# Side-chain swaps in a minibinder against Bacillus preprotein translocase

The target is a preprotein translocase from Bacillus.

Target sequence: MNPHFHSSKSFKRCSCPCPPSSHKPSGPAYGAFWQTEFITVSFGDPFPFNHFGPIAGGVSLLNPTTIQFSQAGDYRVSFISTINTTLNPVFPHIPVMTIFLNNNPLANSQGDFAIQMTNSANNECLQLVGETIVTVPENSTIQLRNNSGFNKQKIVTCDNGINSLELTVTKLSK

Starting binder: GSWVLEVYEGKNYIYIIELTRIKRIPDDDEDHVDYYVVYQIDKETGLQPVVNFFKELEDARALVEELLKQ

Computed backbone of the complex, before any changes:
């Protein structure tokens, strides 16, 4: 017997998705996550955070790079980063920061944000900003990753002791 | 990289202190930043959220000591 996710005798516990309405979190959900260290992130790697809060509604860090969402919903996902323009980039330097949902990039490049530098200028910092609305399934994860595919480039953040990368998530429906 | 340094078992939770080391300058493997990550593992659910970050191991230990009293 395997009717619609349930067996009464050789029972797998109510096969998912079992609608445990009494355990399902609801209400406002949000979180802010940021990095204050001068760091290098290799191509393909997620950006780590070292501070967070406030958080609510089942939003948390699963590990330093991974934001976990208990509640399904449409979330505004927004980030501001400050990128070092001079430390060992290959030119043109095309840093790409990409939102990954459940280990996949969003369709149609929805979560891909970039800047481009054609040559070394000086010891400056430039902002790379991204914002979009993501439909997040229940019990999902998001990461921000270095997706700089042109020459598989590293991304270096700017300045110690300031907010060099912040990501916020906000559930848009209650 | 990351390394588990210490594990503490409480009544309802397991606490992990993990060292995370991140490279700072691309061409200098000796230049890095370290921080200590405290995880709280719920023994019933297995959920393992990060509960704080610290620059010093002793501050991470102090948090775990306080949490173990609960």
């Amino acid at each position: 017997m395997n009717p619609h996710f349930h067996s009464s005798k050789s029972f797998k516990r109510c096969s998912c998705p079992c609608p445990p309405s009494s355990h399902k979190p609801s209400g406002p959900a949000y979180g802010a996550f940021w990095q204050t260290e001068f760091i290098t992130v290799s191509f393909g790697d997620p950006f780590p955070f070292n501070h967070f809060g406030p958080i609510a509604g089942g939003v948390s860090l699963l590990n330093p790079t991974t934001i976990q969402f208990s509640q399904a919903g449409d979330y505004r996902v927004s980030f501001i980063s400050t990128i070092n323009t001079t430390l060992n980039p290959v030119f043109p330097h095309i840093p790409v920061m990409t939102i990954f949902l459940n280990n996949n990039p969003l369709a149609n490049s929805q979560g891909d944000f970039a800047i481009q530098m054609t040559n070394s200028a000086n010891n400056e910092c430039l902002q790379l900003v991204g914002e979009t609305i993501v439909t997040v399934p229940e019990n999902s994860t998001i990461q921000l990753r270095n997706n700089s595919g042109f020459n598989k480039q590293k991304i270096v953040t700017c300045d110690n002791g300031i907010n060099s990368l912040e990501l916020t998530v906000t559930k848009l429906s209650k | 990289g990351s390394w588990v340094l210490e594990v503490y078992e409480g009544k309802n939770y397991i606490y992990i202190i993990e060292l995370t080391r991140i490279k700072r300058i691309p061409d200098d493997d000796e230049d890095h930043v370290d921080y200590y990550v405290v995880y709280q593992i719920d023994k019933e659910t297995g959920l393992q959220p990060v509960v704080n970050f610290f620059k010093e191991l002793e501050d991470a230990r102090a948090l775990v000591e306080e949490l173990l009293k609960q």

All structures and binding outcomes here are computed predictions, untested by experiment.

## Isoleucine in place of Lys23, asparagine in place of Asp27

Binder Lys23 forms a backbone hydrogen bond with target Thr40 and lies near the like charge of target Lys154. Asp27, in a binder loop, has no steady partner. Together the swaps are predicted to destabilize the complex severely, so the starting binder remains the template, the best design so far. The mutant has no reliable binding pose. The old contacts do not explain this, since isoleucine could keep the backbone bond.

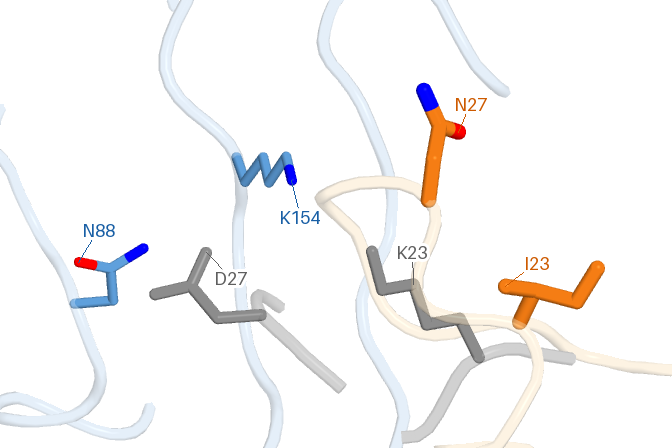
Isoleucine and asparagine (orange) in place of Lys23 and Asp27 (gray), laid onto the template's pose beside target Asn88 and Lys154 (blue). Each close-up shows one of several predicted models, with close polar atoms joined by dashes; some don't hold up in repeat predictions, and the text doesn't count them.

## Methionine in place of Tyr35

Tyr35, on the binder's third strand, rests against target Asn50. The mutant is predicted to bind about as well as the template, and is not kept. Methionine touches target Asn50 and Pro64, suggesting that a flexible nonpolar chain can stand in for the ring.

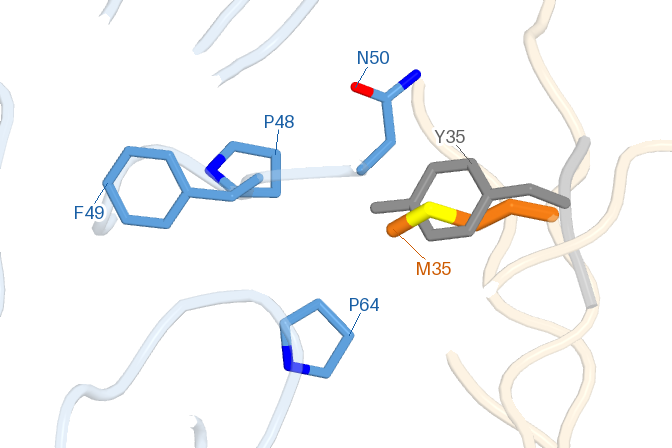
Methionine in place of Tyr35, with target Asn50 and Pro64.

## Serine in place of Phe53

Phe53, on the binder's fourth strand, nestles among target Asn50, Phe52, Leu61 and Pro64. With serine, the modeled binder appears to hold far less tightly, and the swap is dropped. No dependable pose emerges, probably because a small polar group leaves this largely hydrophobic patch uncovered.

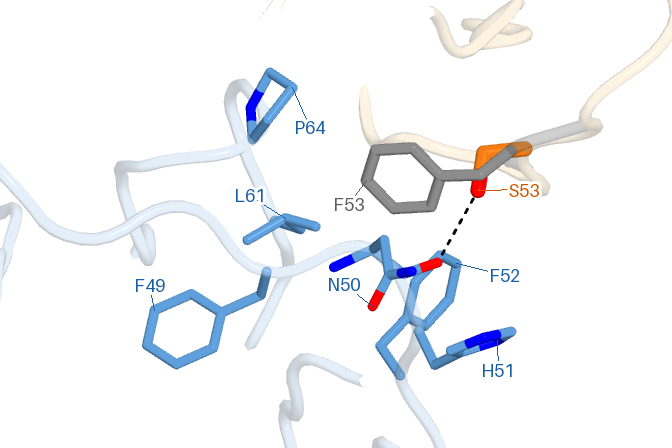
Serine in place of Phe53, with target Asn50, Phe52, Leu61 and Pro64.

## Tyrosine in place of Val37

Val37, on the binder's third strand, contacts target Pro64. In predicted binding, tyrosine is a large step backward, so valine stays. The mutant cannot be placed with confidence; the ring may be too bulky for the space beside the proline.

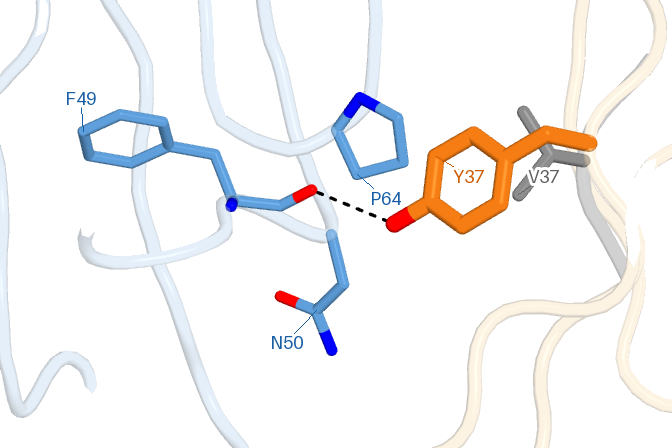
Tyrosine in place of Val37, with target Phe49, Asn50 and Pro64.

## Lysine in place of Asn52

Asn52, on the binder's fourth strand, only grazes target Phe52. Built into the template, lysine roughly preserves computed binding and is not adopted. It makes the same marginal contact, while binder Val37 loses touch with target Pro64. Neither side chain seems to contribute much at position 52.

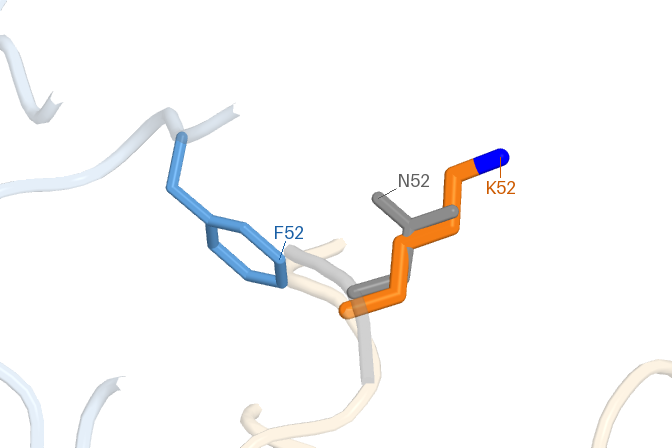
Lysine in place of Asn52, with target Phe52.

## Asparagine in place of Val33

Val33, on the binder's third strand, leans on target Glu37. The swap destabilizes the modeled complex and is discarded. The new pose is uncertain, but asparagine may both pack less well and support the strand less well than branched valine.

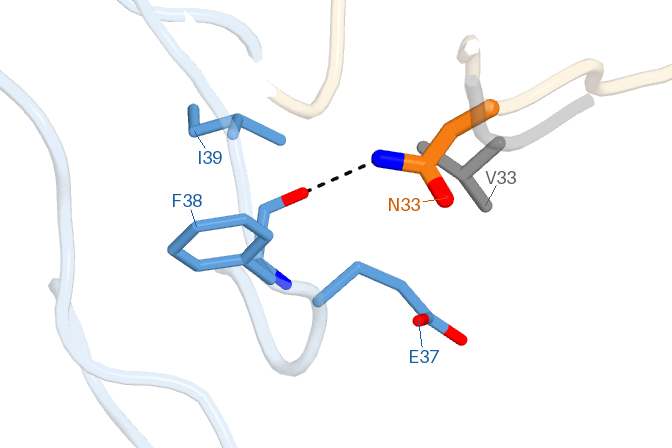
Asparagine in place of Val33, with target Glu37, Phe38 and Ile39.

## Tryptophan in place of Phe53

This swap enlarges the binder ring that meets target Asn50, Phe52, Leu61 and Pro64. Against the template, the mutant is expected to be the weaker binder, though by less than the serine mutant, and phenylalanine stays. No trustworthy pose is found. Tryptophan plausibly has suitable chemistry but too much bulk.

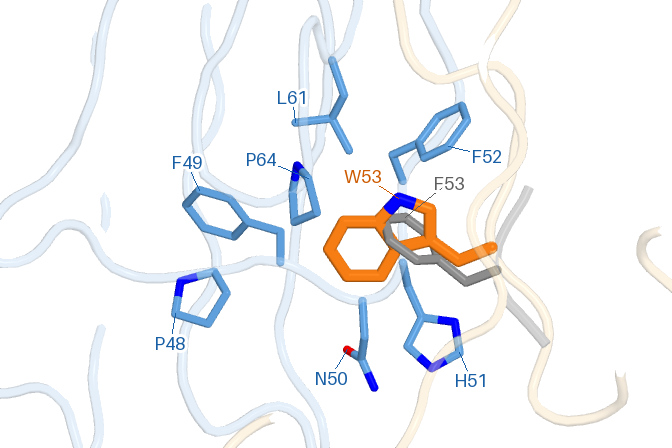
Tryptophan in place of Phe53, with target Asn50, Phe52, Leu61 and Pro64.

## Phenylalanine in place of Tyr39, isoleucine in place of Asn52

Tyr39, on the binder's third strand, lies against target Asn63, while binder Asn52 skims target Phe52. With both swaps, predicted binding is far weaker, and neither is kept. The pose is unresolved. Losing the hydroxyl beside a polar partner may matter, but the isoleucine could equally be responsible.

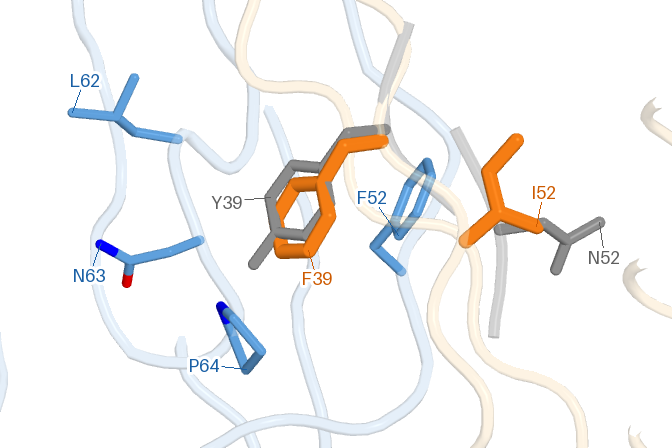
Phenylalanine and isoleucine in place of Tyr39 and Asn52, laid onto the template's pose beside target Phe52 and Asn63.

## Asparagine in place of Asp27

Binder Asp27, which lacks a steady partner, now changes alone. In computed binding this is neither gain nor loss, and the template stands. Asparagine hydrogen-bonds to target Lys154, perhaps offset by the loss of binder Arg24's salt bridge to target Glu37. The result implicates isoleucine at position 23, alone or in combination, in the first mutant's decline.

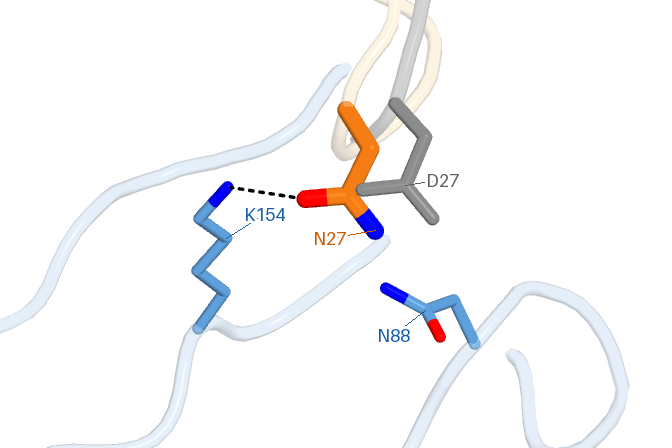
Asparagine in place of Asp27, with target Asn88 and Lys154.

## Phenylalanine in place of Leu47

Leu47, on the binder's fourth strand, hardly reaches target Gln68. Introduced into the template, phenylalanine greatly tightens predicted binding and is carried forward. The ring packs against that glutamine. Elsewhere, binder Val4 meets target Ser8, and binder Val7 and Ile16 meet target Phe11. The broad ring probably covers the surface better, although the distant contacts may share the credit.

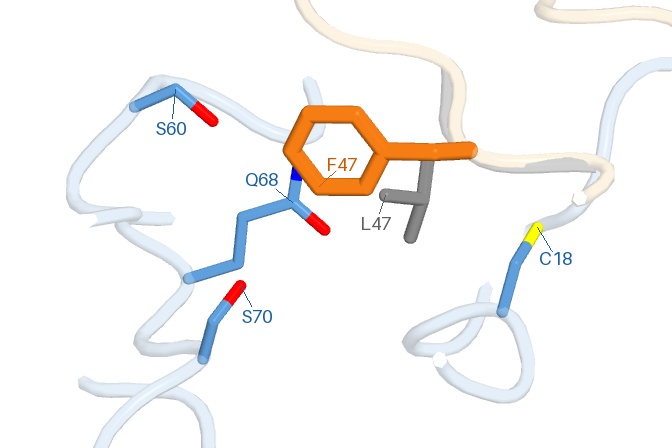
Phenylalanine in place of Leu47, with the old binder laid onto the new pose beside target Cys18 and Gln68.

## Lysine in place of Pro49

Pro49, on the same binder strand, brushes target Ser60, Leu61 and Gln68. The swap strongly stabilizes the modeled complex, and this mutant becomes the template.

Lysine lies against target Ser60. Binder Tyr8, Pro26 and Ile41 gain contacts with target Met1, Leu87 and Arg13, respectively, while binder Val4 leaves target Ser8 and binder Tyr39 leaves target Arg13. Lysine forms no salt bridge, so the benefit may come from removing proline, a poor strand former, next to binder Val50 and its backbone bond with target Leu61.

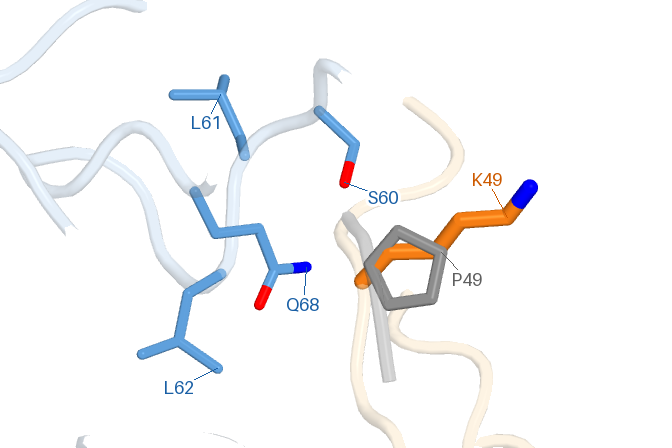
Lysine in place of Pro49, with target Ser60, Leu61 and Gln68.

## Aspartate in place of Glu9, arginine in place of Lys49

Glu9, on the binder's first strand, has no lasting contact, and binder Lys49 touches target Ser60. The mutant is predicted to be about as good a binder as the template, which is retained. Aspartate packs against and hydrogen-bonds to target His6, whereas arginine only skirts target Ser60 and its neighbors. A gain and a loss may cancel, or neither may matter much.

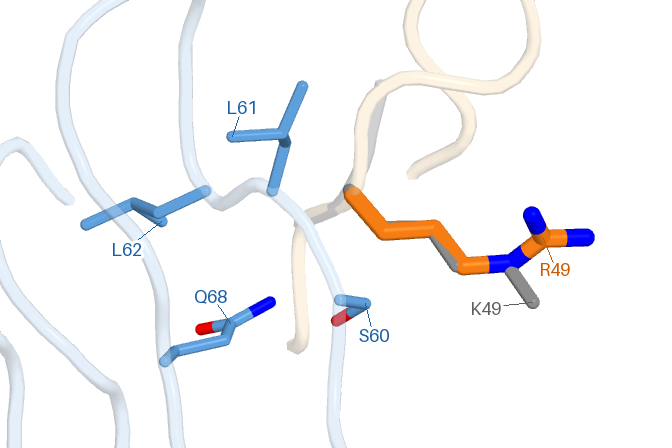
Arginine in place of Lys49, with target Ser60, Leu61, Leu62 and Gln68.

## Tyrosine in place of Thr20, alanine in place of Ile25

Thr20, on the binder's second strand, scarcely meets target Pro64, and Ile25, in the following loop, rests on target Phe38. With both swaps, the modeled binder appears to hold more tightly, and both enter the template.

Tyrosine spans target Pro48 and Pro64, while alanine largely withdraws from target Phe38. Binder Tyr8 gains target Asn2, the backbone of binder Pro26 bonds to target Lys154, and binder Tyr39 replaces Ile41 against target Arg13. Aromatic rings pack well on prolines, a plausible source of the gain, but neither swap is tested alone.

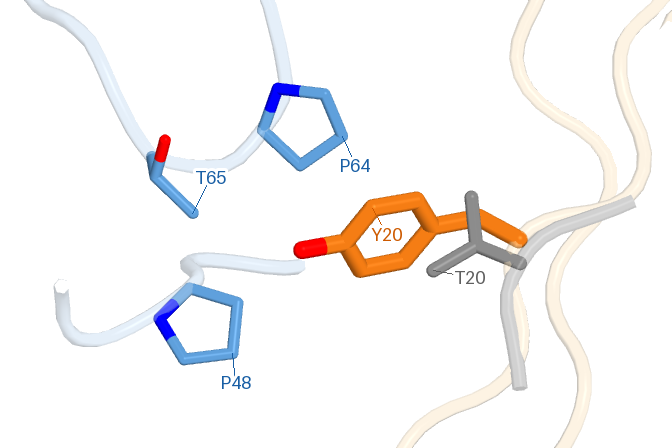
Tyrosine in place of Thr20, with target Pro48, Pro64 and Thr65.

## Glycine in place of Leu68

Leu68, in the binder's helix, touches target Met1. For predicted binding, glycine is neither an advance nor a setback, and leucine stays. That contact disappears and binder Tyr8 loses target Asn2, while binder Thr45 gains target Pro20. The leucine's hold on the tip of the target chain seems dispensable.

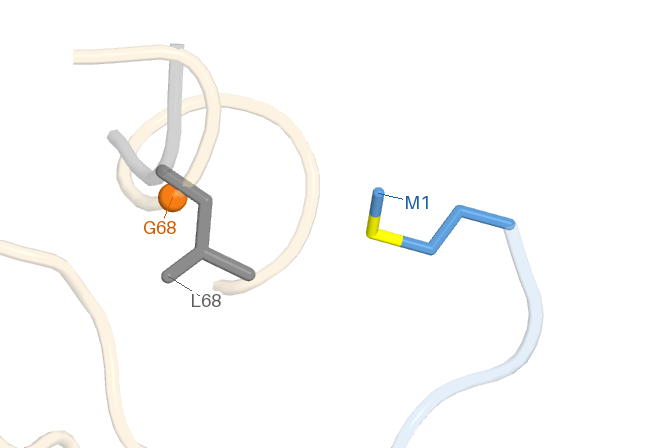
Glycine in place of Leu68, with target Met1.

## Tryptophan in place of Tyr8

Tyr8, on the binder's first strand, covers target Met1, Asn2 and Pro3. As modeled, the mutant looks like neither a better nor a worse binder, and the template is unchanged. Tryptophan retains only target Pro3, again suggesting that the target's first two residues add little.

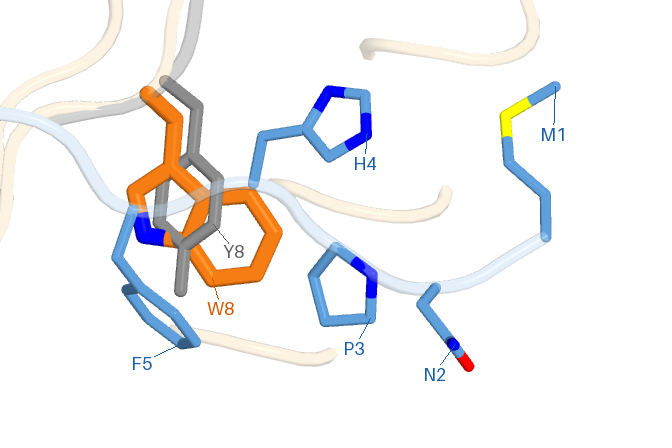
Tryptophan in place of Tyr8, with target Met1, Asn2 and Pro3.

## The resulting design

The best design carries tyrosine in place of Thr20, alanine in place of Ile25, phenylalanine in place of Leu47 and lysine in place of Pro49. It is predicted to bind far better than the starting binder, through a confidently modeled interface.

Final binder: GSWVLEVYEGKNYIYIIELYRIKRAPDDDEDHVDYYVVYQIDKETGFQKVVNFFKELEDARALVEELLKQ

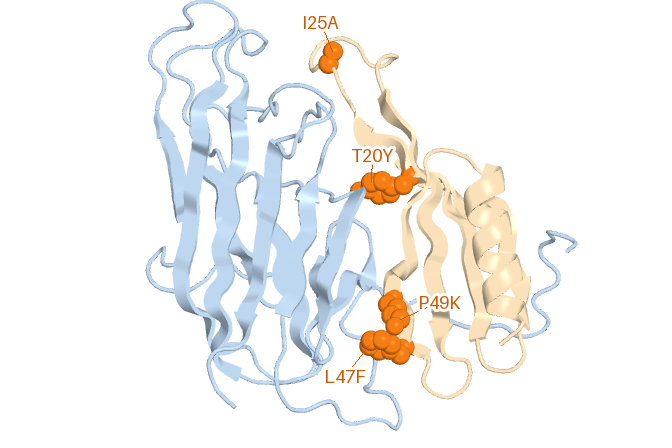
The final complex, with the target pale blue, the binder pale orange and the changed side chains as orange spheres.

## What this target wants

The predictions favor a binder that pairs backbone to backbone with the target, through binder Val50 with target Leu61, binder Lys23 and Arg24 with target Thr40, and binder Val7 with target His4. Along the binder's fourth strand, they favor phenylalanine at 53 for the hydrophobic patch, phenylalanine at 47 against target Cys18 and Gln68, and a strand-compatible residue such as lysine at 49. Tyrosine at binder position 20, over target Pro48 and Pro64, is favored in company with alanine at 25. Compact valines suit 33 and 37, while positions 8, 35 and 68 tolerate the swaps tried.

In the binder, the predictions argue against serine or tryptophan at 53, tyrosine at 37, asparagine at 33 and proline at 49. Isoleucine at 23 is suspect, as is phenylalanine at 39 combined with isoleucine at 52.